# Reshaping a minibinder against MraZ

The target is the transcriptional regulator MraZ from a Dehalococcoidia bacterium, and the starting design is a 69-residue minibinder that rests against it mainly through its first and third helices.

Target sequence: MAFRGNFEYQLDDRNRVTLPPKFREDFAKGAVLVPGLDGCIEVYTPEGFETEAGVVERVPAYSEEGRQLRRAFFALSFDVQRDGQGRLLIPAKLLAYASIERDVVVLGNDQRLEIWDRTAWEEQESLLPTARADALQRLADGAASEGEGG

Starting design: SEEQAELEREIARLGEAHQEFLANRRKAKTVSEFTDPEDLRLYERVMADPAVKALLKAATALAFERSQQ

Modelled complex:
Amino acid sequence: MAFRGNFEYQLDDRNRVTLPPKFREDFAKGAVLVPGLDGCIEVYTPEGFETEAGVVERVPAYSEEGRQLRRAFFALSFDVQRDGQGRLLIPAKLLAYASIERDVVVLGNDQRLEIWDRTAWEEQESLLPTARADALQRLADGAASEGEGG
Amino acid sequence: SEEQAELEREIARLGEAHQEFLANRRKAKTVSEFTDPEDLRLYERVMADPAVKALLKAATALAFERSQQ
């Protein structure tokens, strides 16, 4: 059900990244790769991507900018197949977006995988205690507001 | 509606700002996402709606594409 853990790999000479063996069956029907908000690559199963695409299609565009954003969402989502050795070919546009040269981390994030440049992940990981404290503070503030409104 | 059209334009602008943040974070190794408090408030509003969040991801990626030209 949930994707968990992190795994260190290297991009090979053909721009392929190994899937952790425990996740390979989940991607037997393929994968959809999209730009992640934090500067990584998000990896969805076809079913998981349908959920993401469904929420975008539910919202009509009301401006030229809105039409552009919807076009970009789908145009920057890439269908890829898992090869016989459990690897995914990563589109060059996504490698550039994520600043991936060679060393990567593949990590589970519950309903998706994420592929990070290893240096970028190490920097993000060093910030986790601070980010966690900030997140806990925001939850505490939200709970206080909820109680006040109630 | 005009409210929705304005939101879409704000999401596009926020995507440009967010892409700049990502670029600077990697080079400068900072933790700050946004320097403008209005951008942070808009970002939090956007994160409350999955459809709008998906559009912000697209806006950020589109801004990156344009920065490569």

All structures and binding effects here are computed, with each outcome judged from a modelled interface rather than measured.

Binder helix 1 runs from target Y62 past target L69 to the target loop holding L37 and D38. Helix 3 lays small and nonpolar side chains against target L69, A72, F73 and Y97, and forms salt bridges with target E42 and K93. Below, residues belong to the binder unless marked as the target's. Each trial modifies the current lead, initially the starting design.

## Trial 1

Problem: What does R25->K/L62->V/E65->L do, changing a loop residue and two in helix 3?

Solution: It is expected to hurt. Residue 25 trades its hydrogen bond to the target D38 backbone for one to target Q124, and the shorter V62 only grazes target A72. L65 packs against target L76 but gives up the salt bridge to target K93. The three effects cannot be separated.

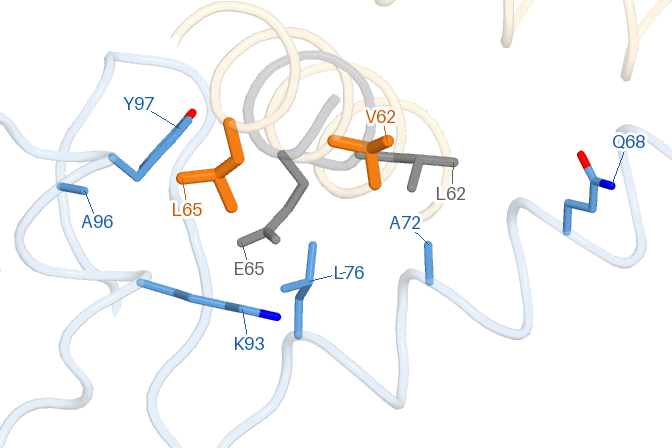
E65->L and L62->V near target A72, L76 and K93, with old side chains gray, new ones orange and target residues blue. These views use one predicted model apiece and draw its polar contacts as dashes; the text counts only contacts that most of the models share.

## Trial 2

Problem: How does E44->M, in helix 2, fare?

Solution: It is predicted to be very harmful, leaving no reliable binding pose. E44 has no consistent contact with the target, so the contacts do not explain this.

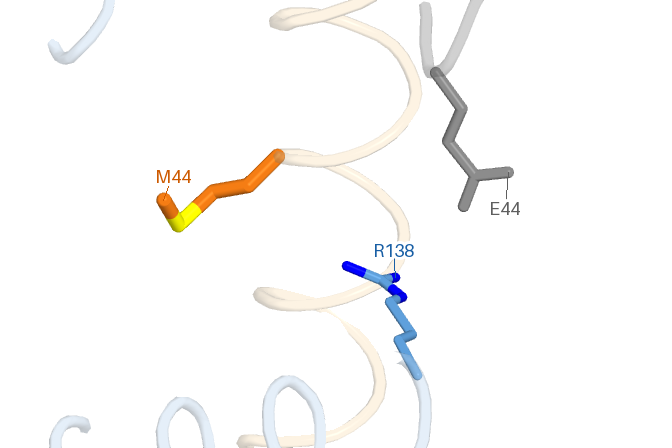
E44->M, overlaid on the earlier pose, with target R138.

## Trial 3

Problem: What follows from E8->H, in helix 1?

Solution: This is expected to hurt badly, and the binder can no longer be placed with confidence. E8 hydrogen-bonds to target S63 and to the backbone of target Y62 and S63. A carboxylate can accept several hydrogen bonds at once, an arrangement histidine probably cannot copy.

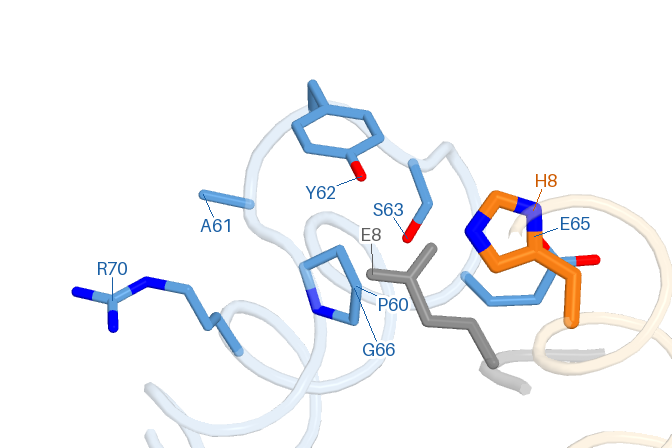
E8->H beside target A61, Y62, S63 and G66.

## Trial 4

Problem: What happens when L55->W enlarges a side chain in helix 3?

Solution: The prediction is severe harm, with no dependable pose. L55 rests against target L69, where a broad, rigid indole may not fit.

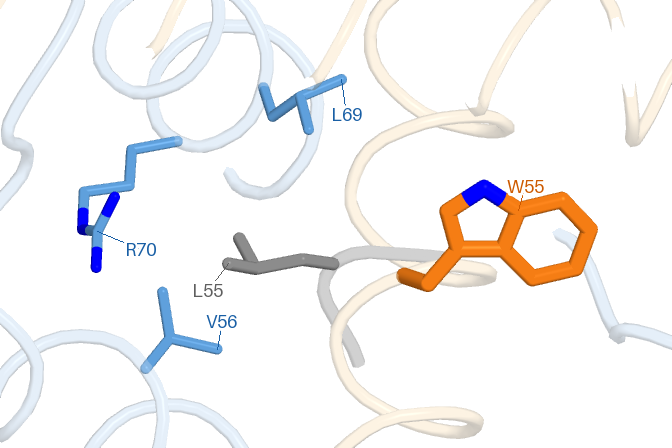
L55->W, overlaid on the earlier pose, near target V56, L69 and R70.

## Trial 5

Problem: Does A12->F/K57->N/A58->L, spanning helices 1 and 3, help or hurt?

Solution: It is predicted to be harmful. F12 gains packing against target E65, Q68 and L69, and L58 keeps alanine's partners. N57, however, loses lysine's salt bridge to target E42 and hydrogen bond to target Y44, a plausible source of the cost.

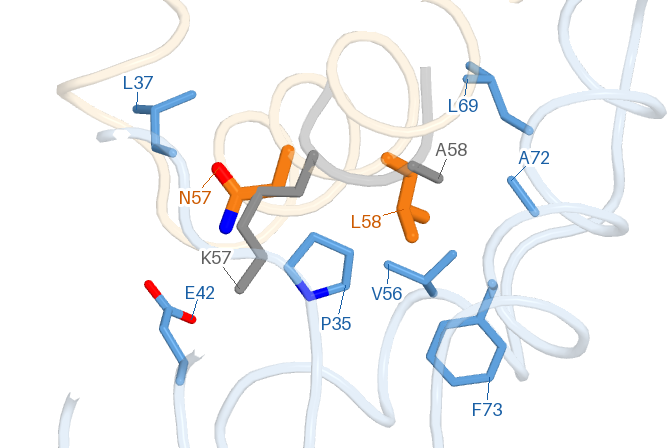
K57->N and A58->L with target L37, E42, A72 and F73.

## Trial 6

Problem: What about K29->H/V31->Y/F64->Q, in a loop and helix 3?

Solution: The set is expected to hurt greatly, and the pose becomes uncertain. K29 and V31 have little or no target contact, whereas F64 packs against target A96 and Y97. Replacing that ring with a polar amide may be responsible, though it is not tested alone.

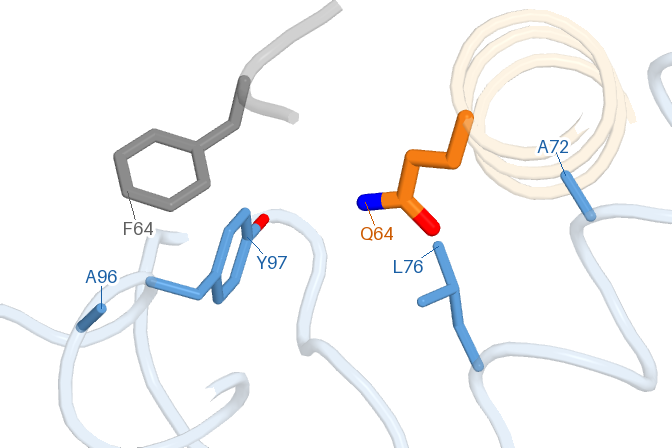
F64->Q, overlaid on the earlier pose, near target A96 and Y97.

## Trial 7

Problem: How does the design respond to three nonpolar replacements, L22->M/R25->L/K57->L?

Solution: They are predicted to be very harmful, and no convincing pose emerges. L22 lies against target D38, R25 bonds to that residue's backbone, and K57 pairs with target E42. Leucine can supply neither polar interaction, which may explain the result.

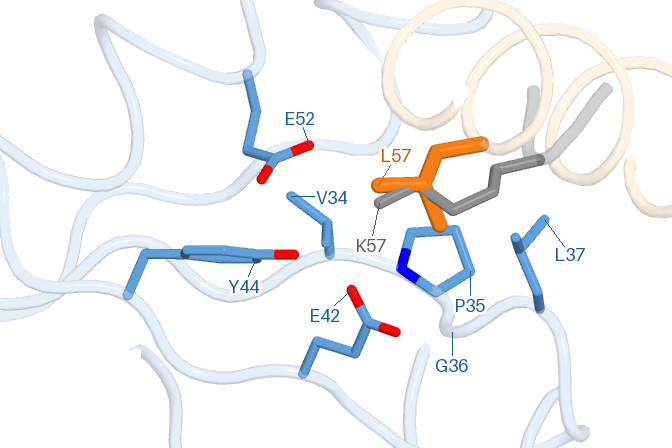
K57->L among target L37, E42 and Y44.

## Trial 8

Problem: What does E65->V do by itself, late in helix 3?

Solution: It is expected to help, and the variant becomes the current lead. The salt bridge to target K93 gives way to packing against target L76, suggesting that nonpolar contact is worth more here. Leucine makes the same trade in trial 1, where the accompanying substitutions may mask a benefit.

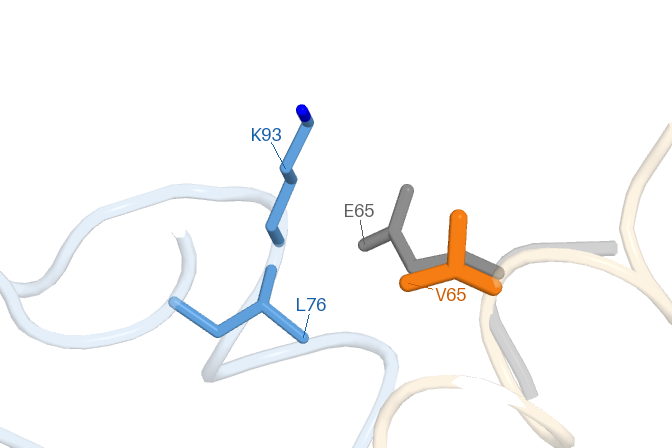
E65->V with target L76 and K93.

## Trial 9

Problem: What comes of S1->V/L55->Y/K57->L, at the N-terminus and in helix 3?

Solution: Severe harm is predicted, without a trustworthy pose. S1 only brushes target Y62. The likelier causes are a bulky ring beside target L69 and the removal of lysine's bonds to target E42 and Y44.

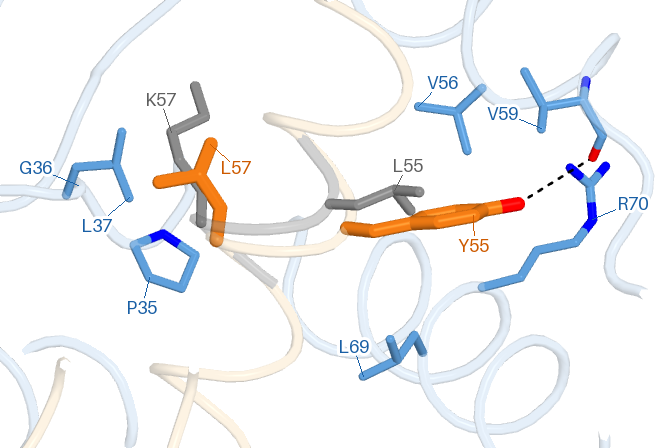
K57->L and L55->Y near target L37, V56 and L69.

## Trial 10

Problem: How does L22->Y, in helix 1, compare with the current lead?

Solution: It is expected to hurt. Tyrosine packs against target D38 just as leucine does, so the contacts offer no clear reason.

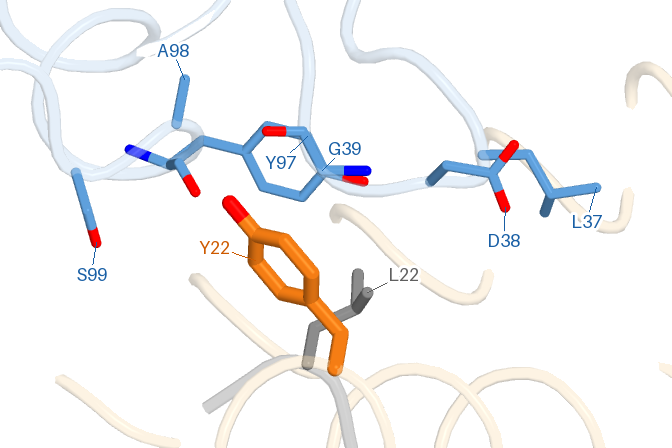
L22->Y beside target L37, D38 and G39.

## Trial 11

Problem: What happens when T60->V swaps a hydroxyl for a methyl in helix 3?

Solution: The swap is predicted to be harmful. T60 skims target L37 and Y97, while valine packs against the latter. Meanwhile A59 loses contact with target L69, so the local gain may shift the helix unfavorably.

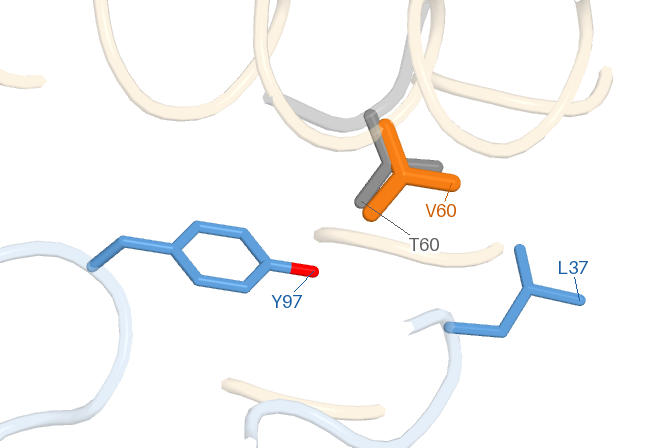
T60->V with target L37 and Y97.

## Trial 12

Problem: What is the effect of E8->Y/M47->K/R66->M, one substitution in each helix?

Solution: Together they are expected to hurt. Y8 finds new packing and a hydrogen bond to the target P60 backbone, but loses glutamate's bonds to target Y62 and S63. K47 still touches target L37, and M66 drops a hydrogen bond to target Q68. Trial 3 makes position 8 a reasonable suspect.

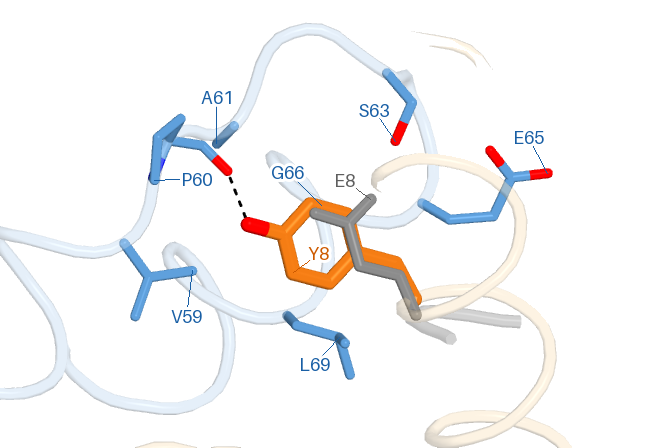
E8->Y near target V59, P60, S63 and L69.

## Trial 13

Problem: Where does R25->E/L55->I/F64->L leave the design?

Solution: It is predicted to be very harmful, with the binder's placement unresolved. In the earlier pose, E25 would bring negative charge near target D38, while I55 and L64 would reshape the packing at target L69 and Y97. Any of these could contribute.

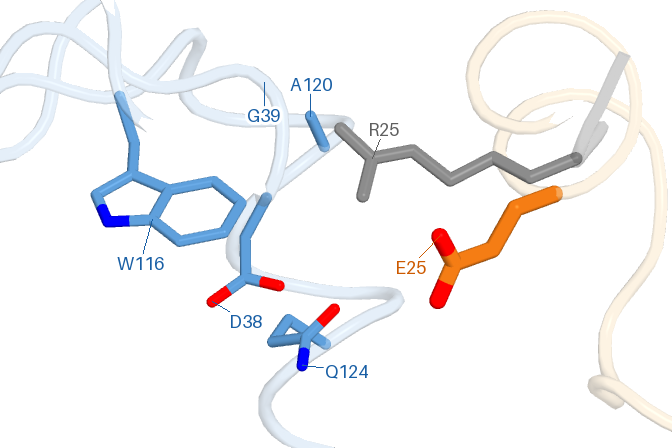
R25->E with target D38, G39 and Q124.

## Trial 14

Problem: How does K27->G/T35->F/K53->R fare, at two loop positions and one in helix 3?

Solution: It is predicted to be helpful, and all three substitutions join the current lead. Positions 27 and 35 have no lasting target contact before or after, and R53 just reaches target L37. Elsewhere, K29 gains packing against target L127 and K57 against target P35 and G36, while H18 loses its bond to the target L37 backbone. The benefit may be indirect, perhaps through loop shape.

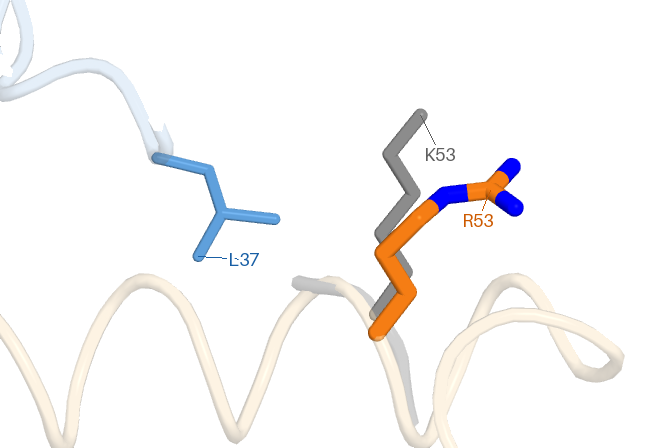
K53->R beside target L37.

## Trial 15

Problem: What does A12->F, in helix 1, do alone?

Solution: It is predicted to be harmless but no improvement, so alanine stays. The ring extends contact from target E65 to target Q68 and L69, while A59 loses its own contact with target L69. These changes may cancel.

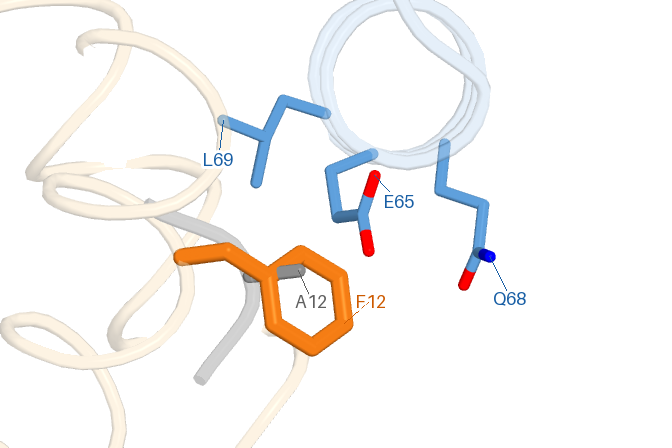
A12->F with target E65, Q68 and L69.

## Trial 16

Problem: Does F21->Y/L22->N/A54->L, in helices 1 and 3, help or hurt?

Solution: The trio is expected to help and is carried into the current lead. N22 stays against target D38 and adds a hydrogen bond to the target L37 backbone, which H18 also bonds to again. L54 packs against target V55 and V56, a nonpolar patch alanine scarcely reaches, and Y21 lightly touches target Q124. Both the polar fit and the fuller packing may contribute, although K29 slips off target L127.

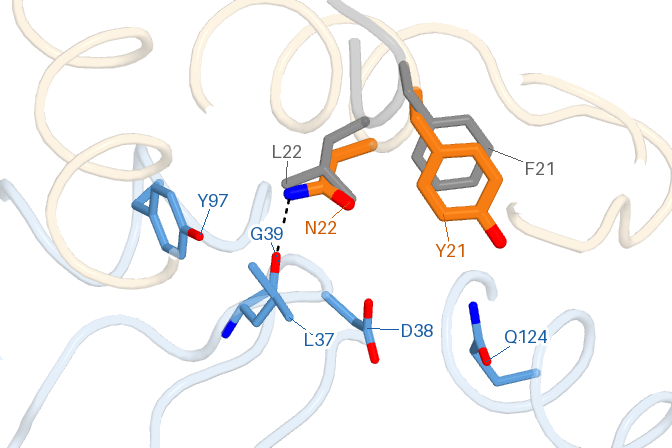
L22->N and F21->Y near target L37, D38 and Q124.

## Trial 17

Problem: What follows from R66->M alone, near the end of helix 3?

Solution: Little change is predicted, and arginine stays. Its hydrogen bond to target Q68 disappears with nothing in its place, suggesting that this bond adds little.

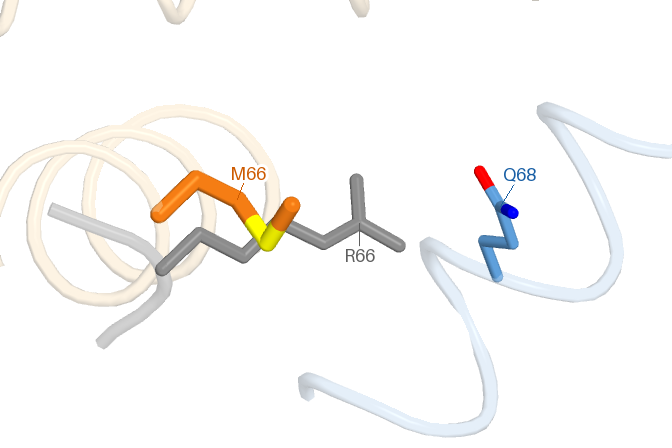
R66->M beside target Q68.

## Trial 18

Problem: What about T30->E/L55->V/L56->I, in a loop and helix 3?

Solution: This combination is expected to hurt badly. E30 loses threonine's packing against target L127, and I56 retains only a glancing contact with target L37. V55 keeps target L69 and adds target V59, but adjacent beta-branched residues may suit the helix poorly.

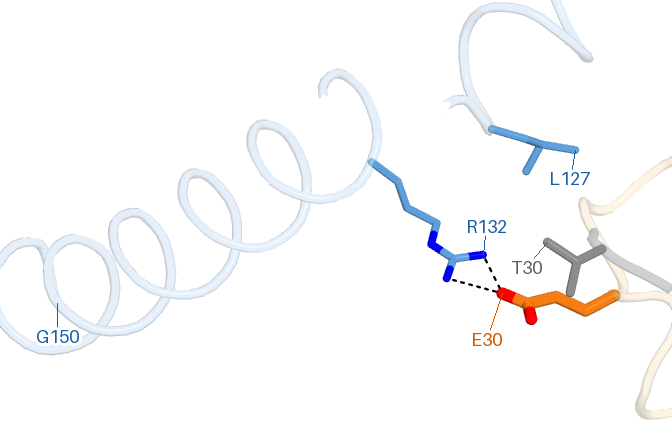
T30->E with target L127, R132 and G150.

## Trial 19

Problem: How does helix 3 respond to L55->M?

Solution: The substitution is predicted to be neutral and is not kept. Methionine preserves contact with target L69 and adds target V56, while Q4 loses a hydrogen bond to target Y62. A flexible chain of about leucine's size probably fits where tryptophan does not.

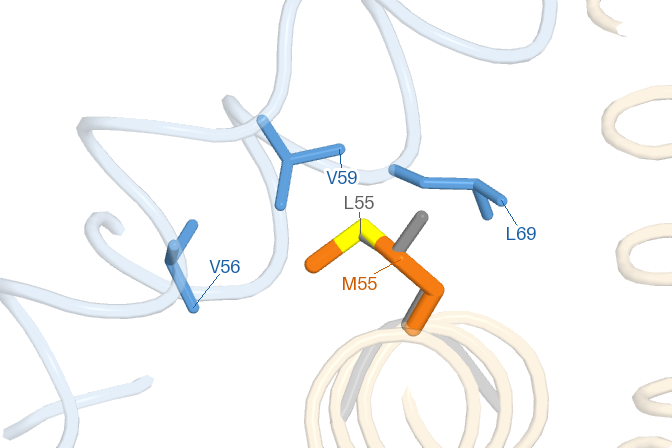
L55->M among target V56, V59 and L69.

## The final design

The best design comes from trial 16 and carries F21->Y/L22->N/K27->G/T35->F/K53->R/A54->L/E65->V. Together these are expected to help greatly relative to the start, and the interface is modelled with confidence.

Final sequence: SEEQAELEREIARLGEAHQEYNANRRGAKTVSEFFDPEDLRLYERVMADPAVRLLLKAATALAFVRSQQ

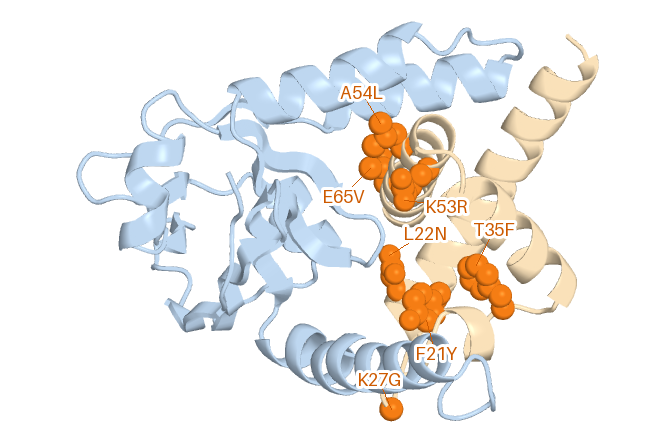
The final complex, with the target pale blue, the binder pale orange and side chains that differ from the start as orange spheres.

## What this target wants

The predictions favor polar side chains at a few specific sites. The clearest is glutamate at binder position 8, bonding to the target loop at Y62 and S63. Combined substitutions also point to lysine at 57 for target E42 and Y44, and to asparagine at 22 and arginine at 25 for the target backbone at L37 and D38.

Along helix 3, they favor nonpolar side chains of suitable size: leucine or methionine at 55 against target L69, and valine at 65 against target L76. Leucine at 54 for target V55 and V56, leucine at 56 for target L37, and phenylalanine at 64 for target A96 and Y97 have support only from grouped changes.

They disfavor histidine or tyrosine at 8, large rings at 55, tyrosine at 22, valine at 60, methionine at 44 and, probably, an uncharged residue at 57. Extra contact alone, as with phenylalanine at 12, is not enough to improve predicted binding.